Swapping side chains on a nanobody against ribosome-binding factor A

The target is ribosome-binding factor A from Sulfurimonas sp., possibly a single domain of it: MTEAQIKLKRTESVLLELVPKALGQMNDKRLHELDILEVKCSRGKSDAKVYINPHQLKEQEKRDYLKLLRKARPIVETFCLKDQGWYRCPTFTFEFDEQLEKSKNIDDLFSKIAKRNKDEEEA

The starting nanobody, numbered sequentially like the target, was: DVQLQESGGGLVQAGGSLRLSCAASGSIDNFLATGWWRQAPGKEREFVARIDVLERIELADSVKGRFTISIDSAENTLALQMNRLKPEDTAVYYCFADGLPRYWGQGTQVTVSS

The predicted pose of the binder on its target:
């Protein structure tokens, strides 16, 4: 890994710690329940994507959370700046991890198939 | 730092109405929620009303049907319309805004005479 890649990974690790901390201190219990999975910074650290566990949330619930997070975004950015003493924080984008949801659905299907095969062998 | 300033308090007779306002130094739309708490002499602060960024409104049971909370984005103010006031509504009313941390105003006195 290059020196720039190491610095980027360190920033991502710091944000993965700070973003949940900021959300957990807000006076909104809905923000406390969010599971932040990963933070990916763009090259140059101008932008950061924050990936959230979908937890089988309904589509309307996801839309409500994203609206709430868009309003929380500048508060989280300010928290990170103050905590780290940074001159500039990446601009956050919050997304539910749809690839995790797809992978879990496939794994659940394989688990059901494996259970069915085991039940048939026992019969 | 966010500054919150309440206004509109005063003396009113029972059955009357008052409208409280809360002005913020920054845009009130930047908070996750805003609302009101009140504190009567010798008592702990109690929740009155809250409106959040999704426009969900929560009112204390003691004020439901009598108090209305609203935001005027054009005037950048939070308002509390208090109707059919009772002597037990007498308190210092504090507005709050939920950033990180929660910010509080200095309070405005509401006195309801019988």
């Amino acid at each position: 890994m290059t020196e720039a890649q190491i610095k980027l990974k360190r920033t991502e690790s710091v944000l993965l710690e700070l973003v949940p901390k900021a959300l957990g201190q807000m006076n909104d219990k809905r923000l406390h329940e969010l599971d932040i999975l990963e933070v990916k910074c763009s090259r140059g650290k101008s932008d950061a994507k924050v990936y959230i566990n979908p937890h089988q949330l309904k589509e309307q619930e996801k839309r409500d959370y994203l609206k709430l997070l868009r309003k929380a975004r500048p508060i989280v950015e300010t928290f990170c700046l103050k905590d780290q003493g940074w001159y500039r924080c990446p601009t956050f984008t919050f997304e539910f991890d749809e690839q995790l949801e797809k992978s879990k659905n496939i794994d659940d299907l394989f688990s059901k198939i494996a259970k069915r095969n085991k039940d048939e062998e026992e019969a | 730092d966010v500054q919150l300033q309440e206004s509109g308090g005063g003396l009113v007779q029972a059955g009357g109405s008052l409208r409280l306002s809360c002005a913020a130094s920054g845009s009130i739309d930047n908070f996750l929620a805003t609302g009101w708490w009140r504190q009567a002499p010798g008592k702990e602060r109690e929740f009155v009303a809250r409106i959040d960024v999704l426009e969900r409104i929560e009112l204390a049971d003691s004020v439901k049907g009598r108090f209305t909370i609203s935001i005027d984005s054009a005037e950048n103010t939070l308002a509390l319309q208090m109707n059919r006031l009772k002597p037990e509504d007498t308190a210092v009313y504090y507005c709050f805004a939920d950033g990180l941390p929660r910010y509080w105003g200095q309070g405005t006195q509401v006195t309801v005479s019988s």

Every structure and every change in binding described here was predicted, and none was measured.

In the first trial, R56K with G99A yielded a binder predicted to be equivalent to the starting design. In the binder's CDR2 loop, R56 had formed a salt bridge with target D64 while sitting near the like charge of target R30. Lysine kept neither contact, and binder L54 lost touch with D64. In CDR3, alanine rested against target I75, which glycine had only grazed. Gains and losses may have cancelled, and the starting design remained the incumbent.

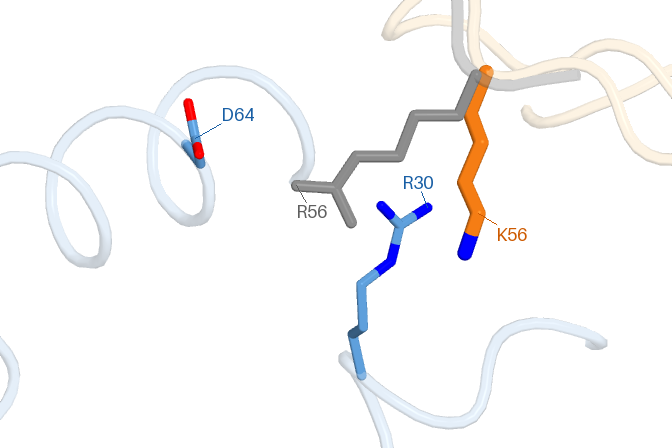
R56K near target R30 and D64, with the old side chain gray, the new one orange and target residues blue. Only one of the repeated predictions is pictured each time, with dashes for its possible hydrogen bonds; the discussion ignores those that don't recur across predictions.

The D29N and V53D variant, set against the incumbent, was predicted to be a far weaker binder and could not be placed reliably on the target. In CDR1, D29 had made a backbone hydrogen bond to target K71, while V53 in CDR2 had leaned on target L68 and K71. A charge beside leucine is the likelier problem, though the swaps were not separated.

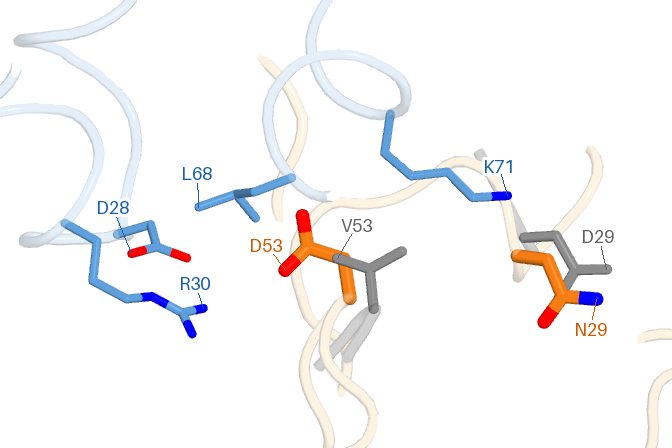
V53D and D29N laid onto the earlier pose, with target D28, R30, L68 and K71.

The variant carrying V53G, E58T and G99Q behaved as an improved binder in the model and became the incumbent. Glycine gave up valine's contact with target L68 and K71, but neighboring binder L54 now reached L68. Glutamine at 99 settled against target I75, position 58 made no lasting contact either way, and binder R102 eased off target N27. Removing the valine may have let CDR2 sit better, although no single swap can take the credit.

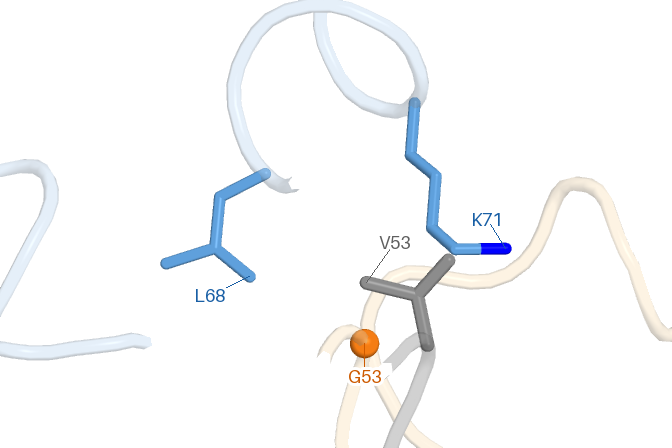
V53G beside target L68 and K71.

Next came L32F with L54F, and the predicted call was sharply reduced binding, with no dependable pose. Binder L32 in CDR1 had nestled among target M26, K71, A72 and I75, and binder L54 had lain against target R30, D64, K67 and L68. Phenylalanine is just as greasy as leucine but larger and flatter, so the trouble was probably one of shape.

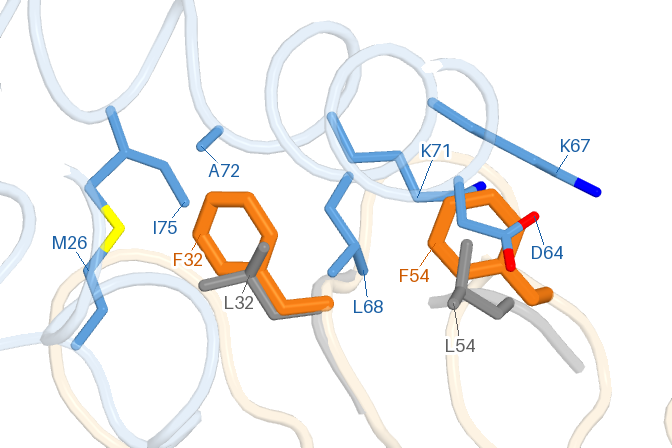
L32F and L54F laid onto the earlier pose, with target M26, D64, K67, L68, K71, A72 and I75.

If tested together, G53I, R56Q and R102F would be expected to come out far behind the incumbent. The model found no convincing complex. Isoleucine restored bulk beside target K67, L68 and K71, glutamine removed the charge that paired with target D64, and phenylalanine replaced a CDR3 arginine that skimmed target N27. Any of these could have contributed.

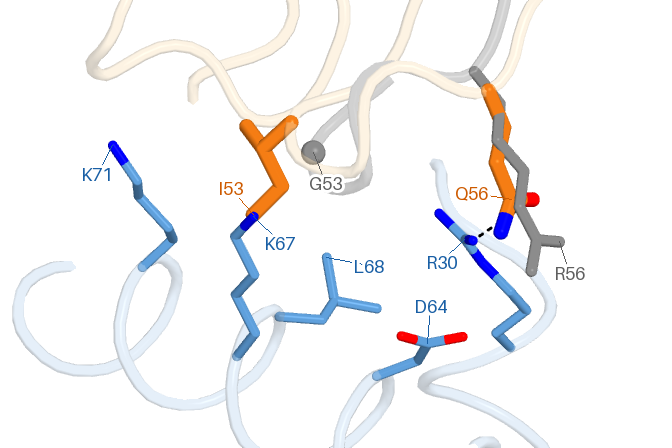
G53I and R56Q with target R30, D64, K67, L68 and K71.

Applied together, R50L, L100Y and R102P yielded a binder predicted to be looser. Tyrosine at CDR3 position 100 kept leucine's contacts with target Q25 and I75 and added a hydrogen bond to Q25, while the backbone of binder G53 gained one to target K71. Position 50 in CDR2 stayed clear of the target, and proline lost arginine's faint contact with target N27. Proline may have strained the loop, but whatever the cause, new hydrogen bonds did not guarantee a better design.

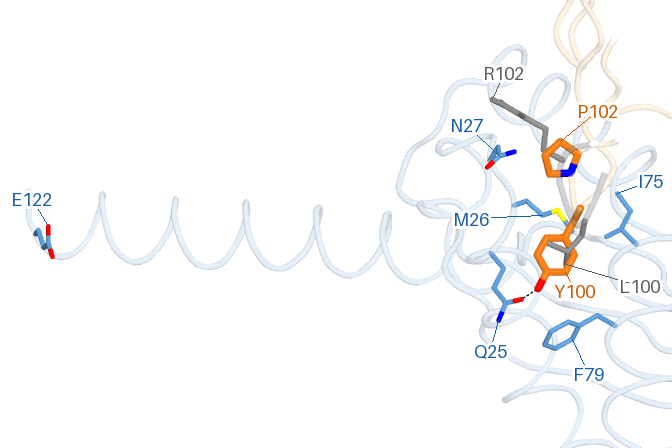
L100Y and R102P with target Q25, M26, N27, I75, F79 and E122.

The N30K and Q99L variant was computed to be a stronger binder and took over as the incumbent. Lysine at binder position 30, in CDR1, only brushed target K71 and I75. Leucine at 99 kept the contact with I75, and the adjacent binder L100 gained target A22 and M26. A hydrocarbon side chain plausibly suits isoleucine better than an amide does, and may have helped seat CDR3, but the lysine's share is unknown.

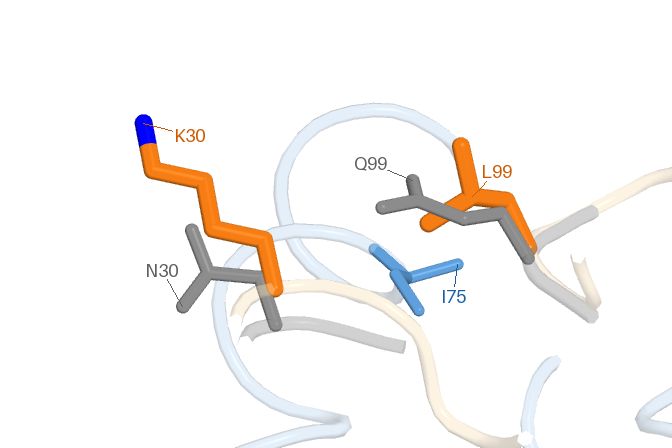
Q99L and N30K with target I75.

The variant with R50Y and G53R behaved as a badly compromised binder in the model, lacking any trustworthy pose. Binder R50 had been in slight contact with target N27 and D28, and G53 with target K67, L68 and K71. Arginine at 53 brought both bulk and positive charge toward those lysines, a plausible mismatch, though the tyrosine may also have hurt.

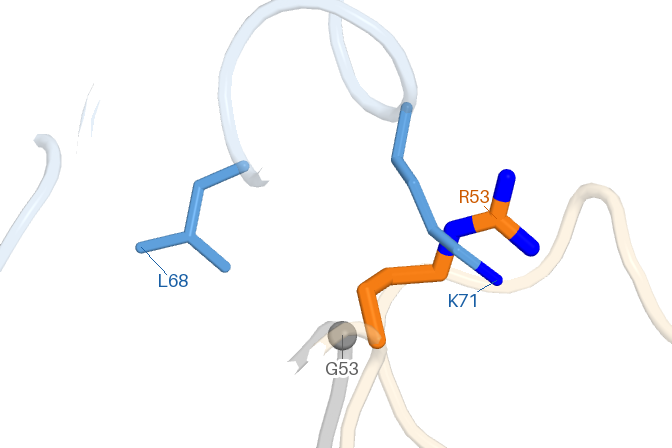
G53R laid onto the earlier pose, beside target L68 and K71.

L54F was then tried alone, and the predicted call was much weaker binding. Leucine had fitted against target R30, D64, K67 and L68, whereas the phenylalanine variant had no reliable placement. This swap was therefore enough to do the damage, which suggests that the helical surface here accommodates a branched aliphatic side chain better than a ring.

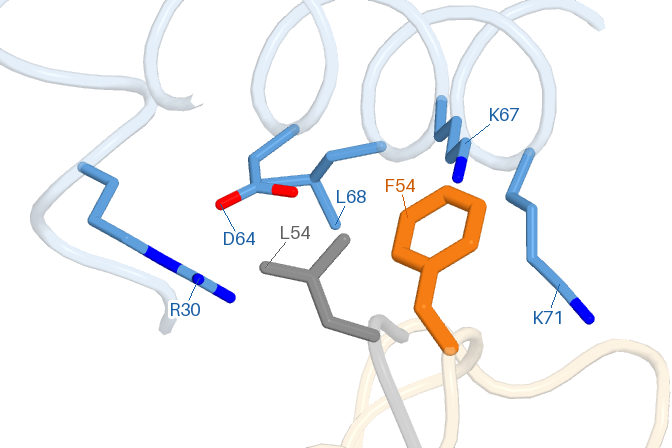
L54F among target R30, D64, K67, L68 and K71.

Put to the test, R50N would be expected to finish ahead of the incumbent, and it was carried forward. The arginine had only grazed target N27 and D28, and asparagine made no consistent contact at all, so the contacts do not explain the gain. A small polar residue may simply suit this spot, given that the leucine and tyrosine tried here both belonged to losing combinations.

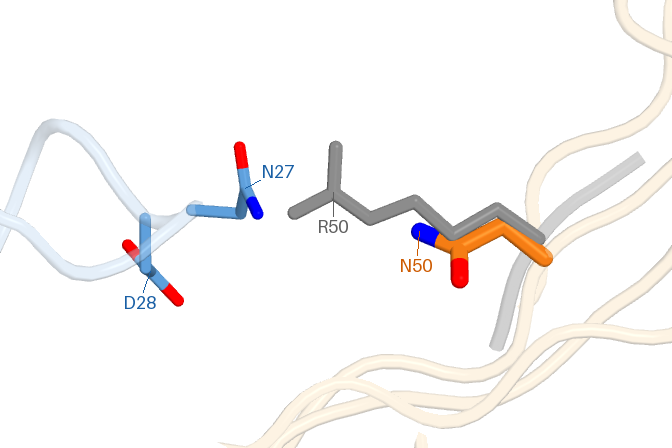
R50N near target N27 and D28.

R102H, applied to this new incumbent, yielded a binder predicted to be far looser. Arginine had lightly touched target N27, and histidine lightly touched target Q25 and N27. So small a difference does not account for the drop. The arginine may matter through its charge or by supporting CDR3.

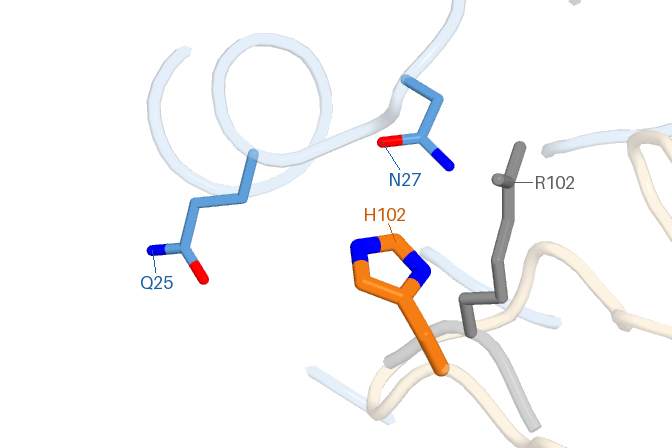
R102H beside target Q25 and N27.

The L100M variant, set against the incumbent, was a weaker binder by prediction. Leucine had covered target A22, Q25, M26, I75 and F79, and methionine let go of A22 and M26. Binder L32 also changed partners, trading target L31 for K71 and I75. The branched leucine apparently filled this largely hydrophobic patch better than a flexible, unbranched chain.

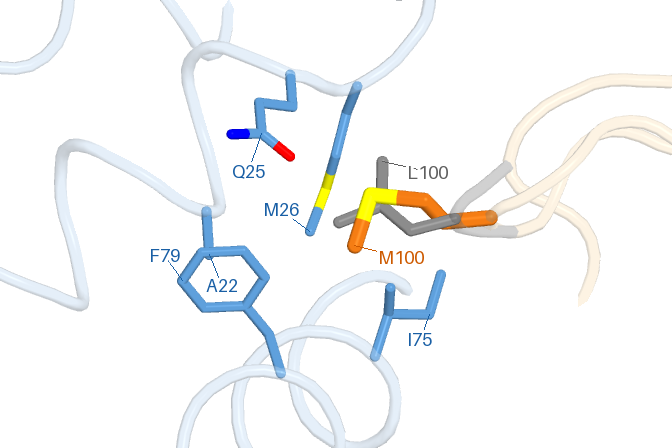
L100M with target A22, Q25, M26, I75 and F79.

The variant combining G53V, L54F and R56K behaved as a severely compromised binder in the calculation and had no credible pose. The swaps put valine back beside target L68 and K71 and replaced both the leucine lying on target D64, K67 and L68 and the arginine paired with D64. Since L54F had already lost heavily alone, this said little about the other two.

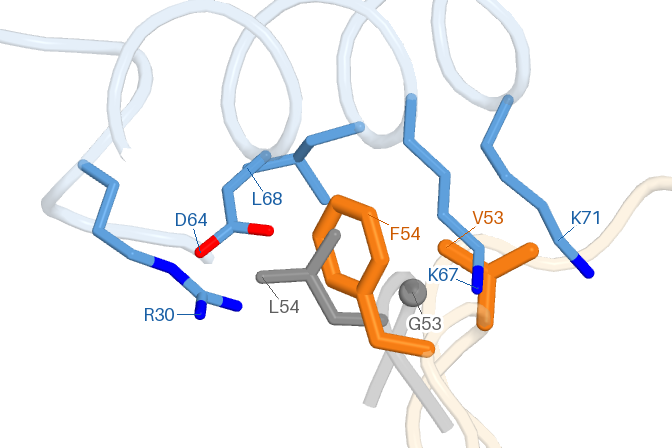
L54F and G53V laid onto the earlier pose, with target R30, D64, K67, L68 and K71.

For I28S with L32T, both in CDR1, the predicted call was a large loss of binding. Binder position 28 had no stable target contact before or after. L32 had been tucked against target M26, L31 and A72, but the shorter, more polar threonine only skimmed target D28 and K71. Binder K30 picked up target P74, evidently too little to compensate. Lost hydrophobic contact is the natural reading, although I28 may also have supported the loop.

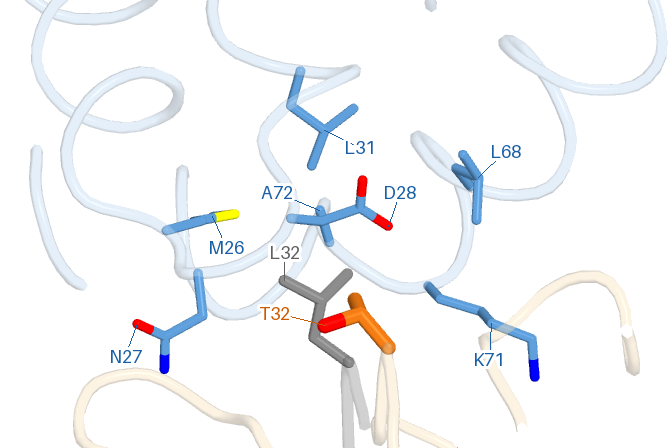
L32T with target M26, N27, D28, L31, L68, K71 and A72.

In a test, G53D with L54Y should, by prediction, fall far behind the incumbent. No well-defined complex emerged. Aspartate again put a charge near target L68, and tyrosine put a ring where leucine had met target D64, K67 and L68. Both echoed earlier losses, but neither was isolated.

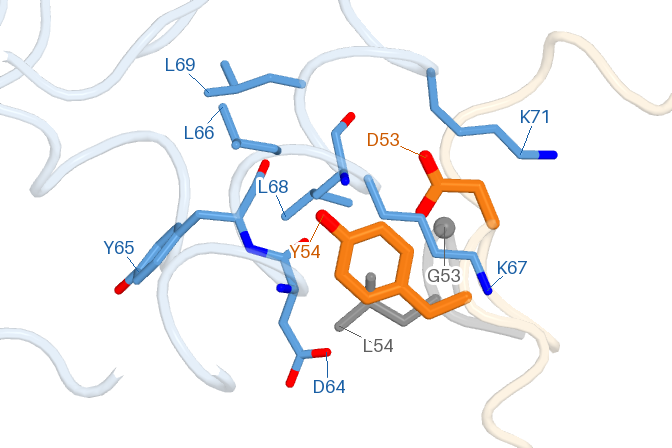
L54Y and G53D laid onto the earlier pose, with target D64 through L69 and K71.

D29A yielded a binder predicted to be equivalent to the incumbent, which stayed in place. Alanine made the same hydrogen bond to target K71 as aspartate had. That bond came from the binder's backbone, which probably explains why the acidic side chain was dispensable even beside a lysine.

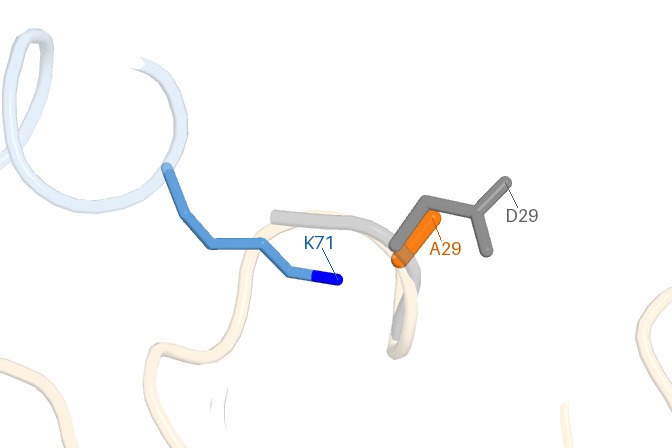
D29A beside target K71.

The F31P and L99Y variant was modelled as a much weaker binder than the incumbent, with no secure placement. Binder F31 had only just reached target K71, but proline restricts the backbone and could have reshaped CDR1 right next to L32. Tyrosine may also have been too large for leucine's place on target I75.

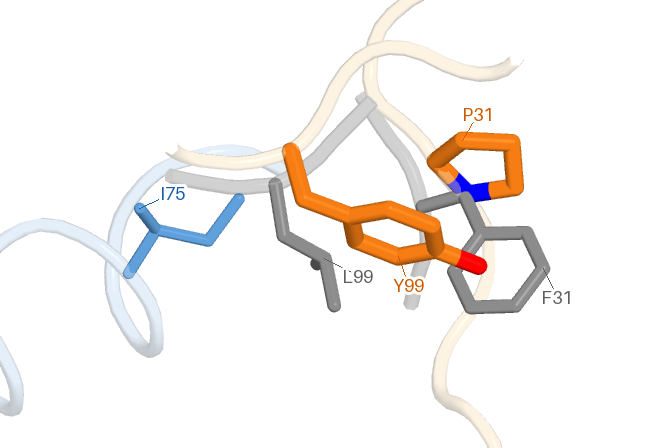
L99Y and F31P with target I75.

The variant with D29H, L54Y and E55D behaved as a heavily compromised binder in the prediction, its pose unresolved. Position 29 had supplied the backbone bond to target K71, while E55 in CDR2 had no regular target partner. Suspicion falls mainly on the ring replacing leucine against target D64, K67 and L68, since every variant with an aromatic residue at 54 had fared badly.

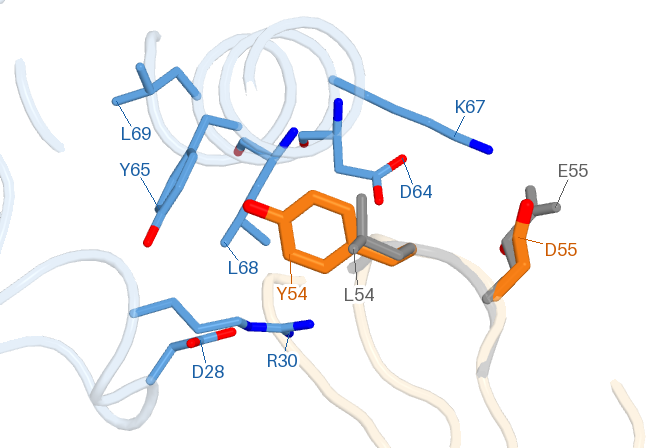
L54Y and E55D laid onto the earlier pose, with target D28, R30, D64, Y65, K67, L68 and L69.

The best design carried N30K, R50N, V53G, E58T and G99L, the last by way of glutamine. It was predicted to bind far better than the start, with moderate confidence in its interface: DVQLQESGGGLVQAGGSLRLSCAASGSIDKFLATGWWRQAPGKEREFVANIDGLERITLADSVKGRFTISIDSAENTLALQMNRLKPEDTAVYYCFADLLPRYWGQGTQVTVSS

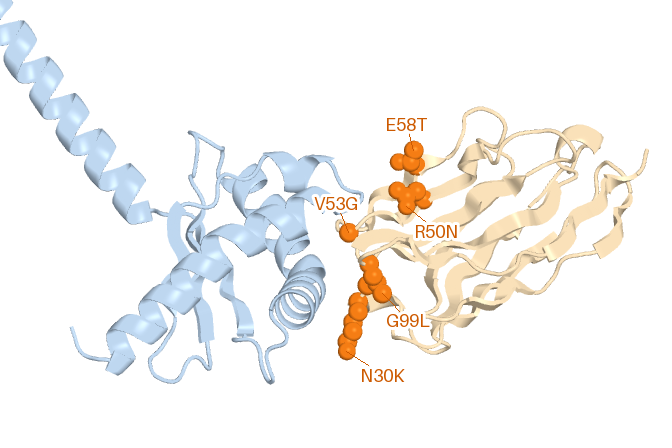
The final complex, with the target pale blue, the binder pale orange and side chains that differ from the start as orange spheres.

Against this target, the predictions favored leucines on the helices and their adjoining surface: binder L32 on target M26, L31 and A72, L54 on D64, K67 and L68, L99 on I75, and L100 across A22, Q25, M26, I75 and F79. The polar contacts came from binder D52 pairing with target R30, R56 pairing with D64, and D98 hydrogen bonding to N27, although D52 and D98 were never varied. Position 29 held target K71 through its backbone and tolerated alanine.

The predictions also favored asparagine at binder position 50, arginine at 102 and, on the evidence of combined swaps, glycine at 53. The clearest things to avoid were phenylalanine at 54, methionine at 100 and histidine at 102, each of which lost alone. Bulk or charge at 53, rings in place of the other interface leucines, threonine at 32 and proline at 31 or 102 appeared only in losing combinations, and deserve more tentative caution.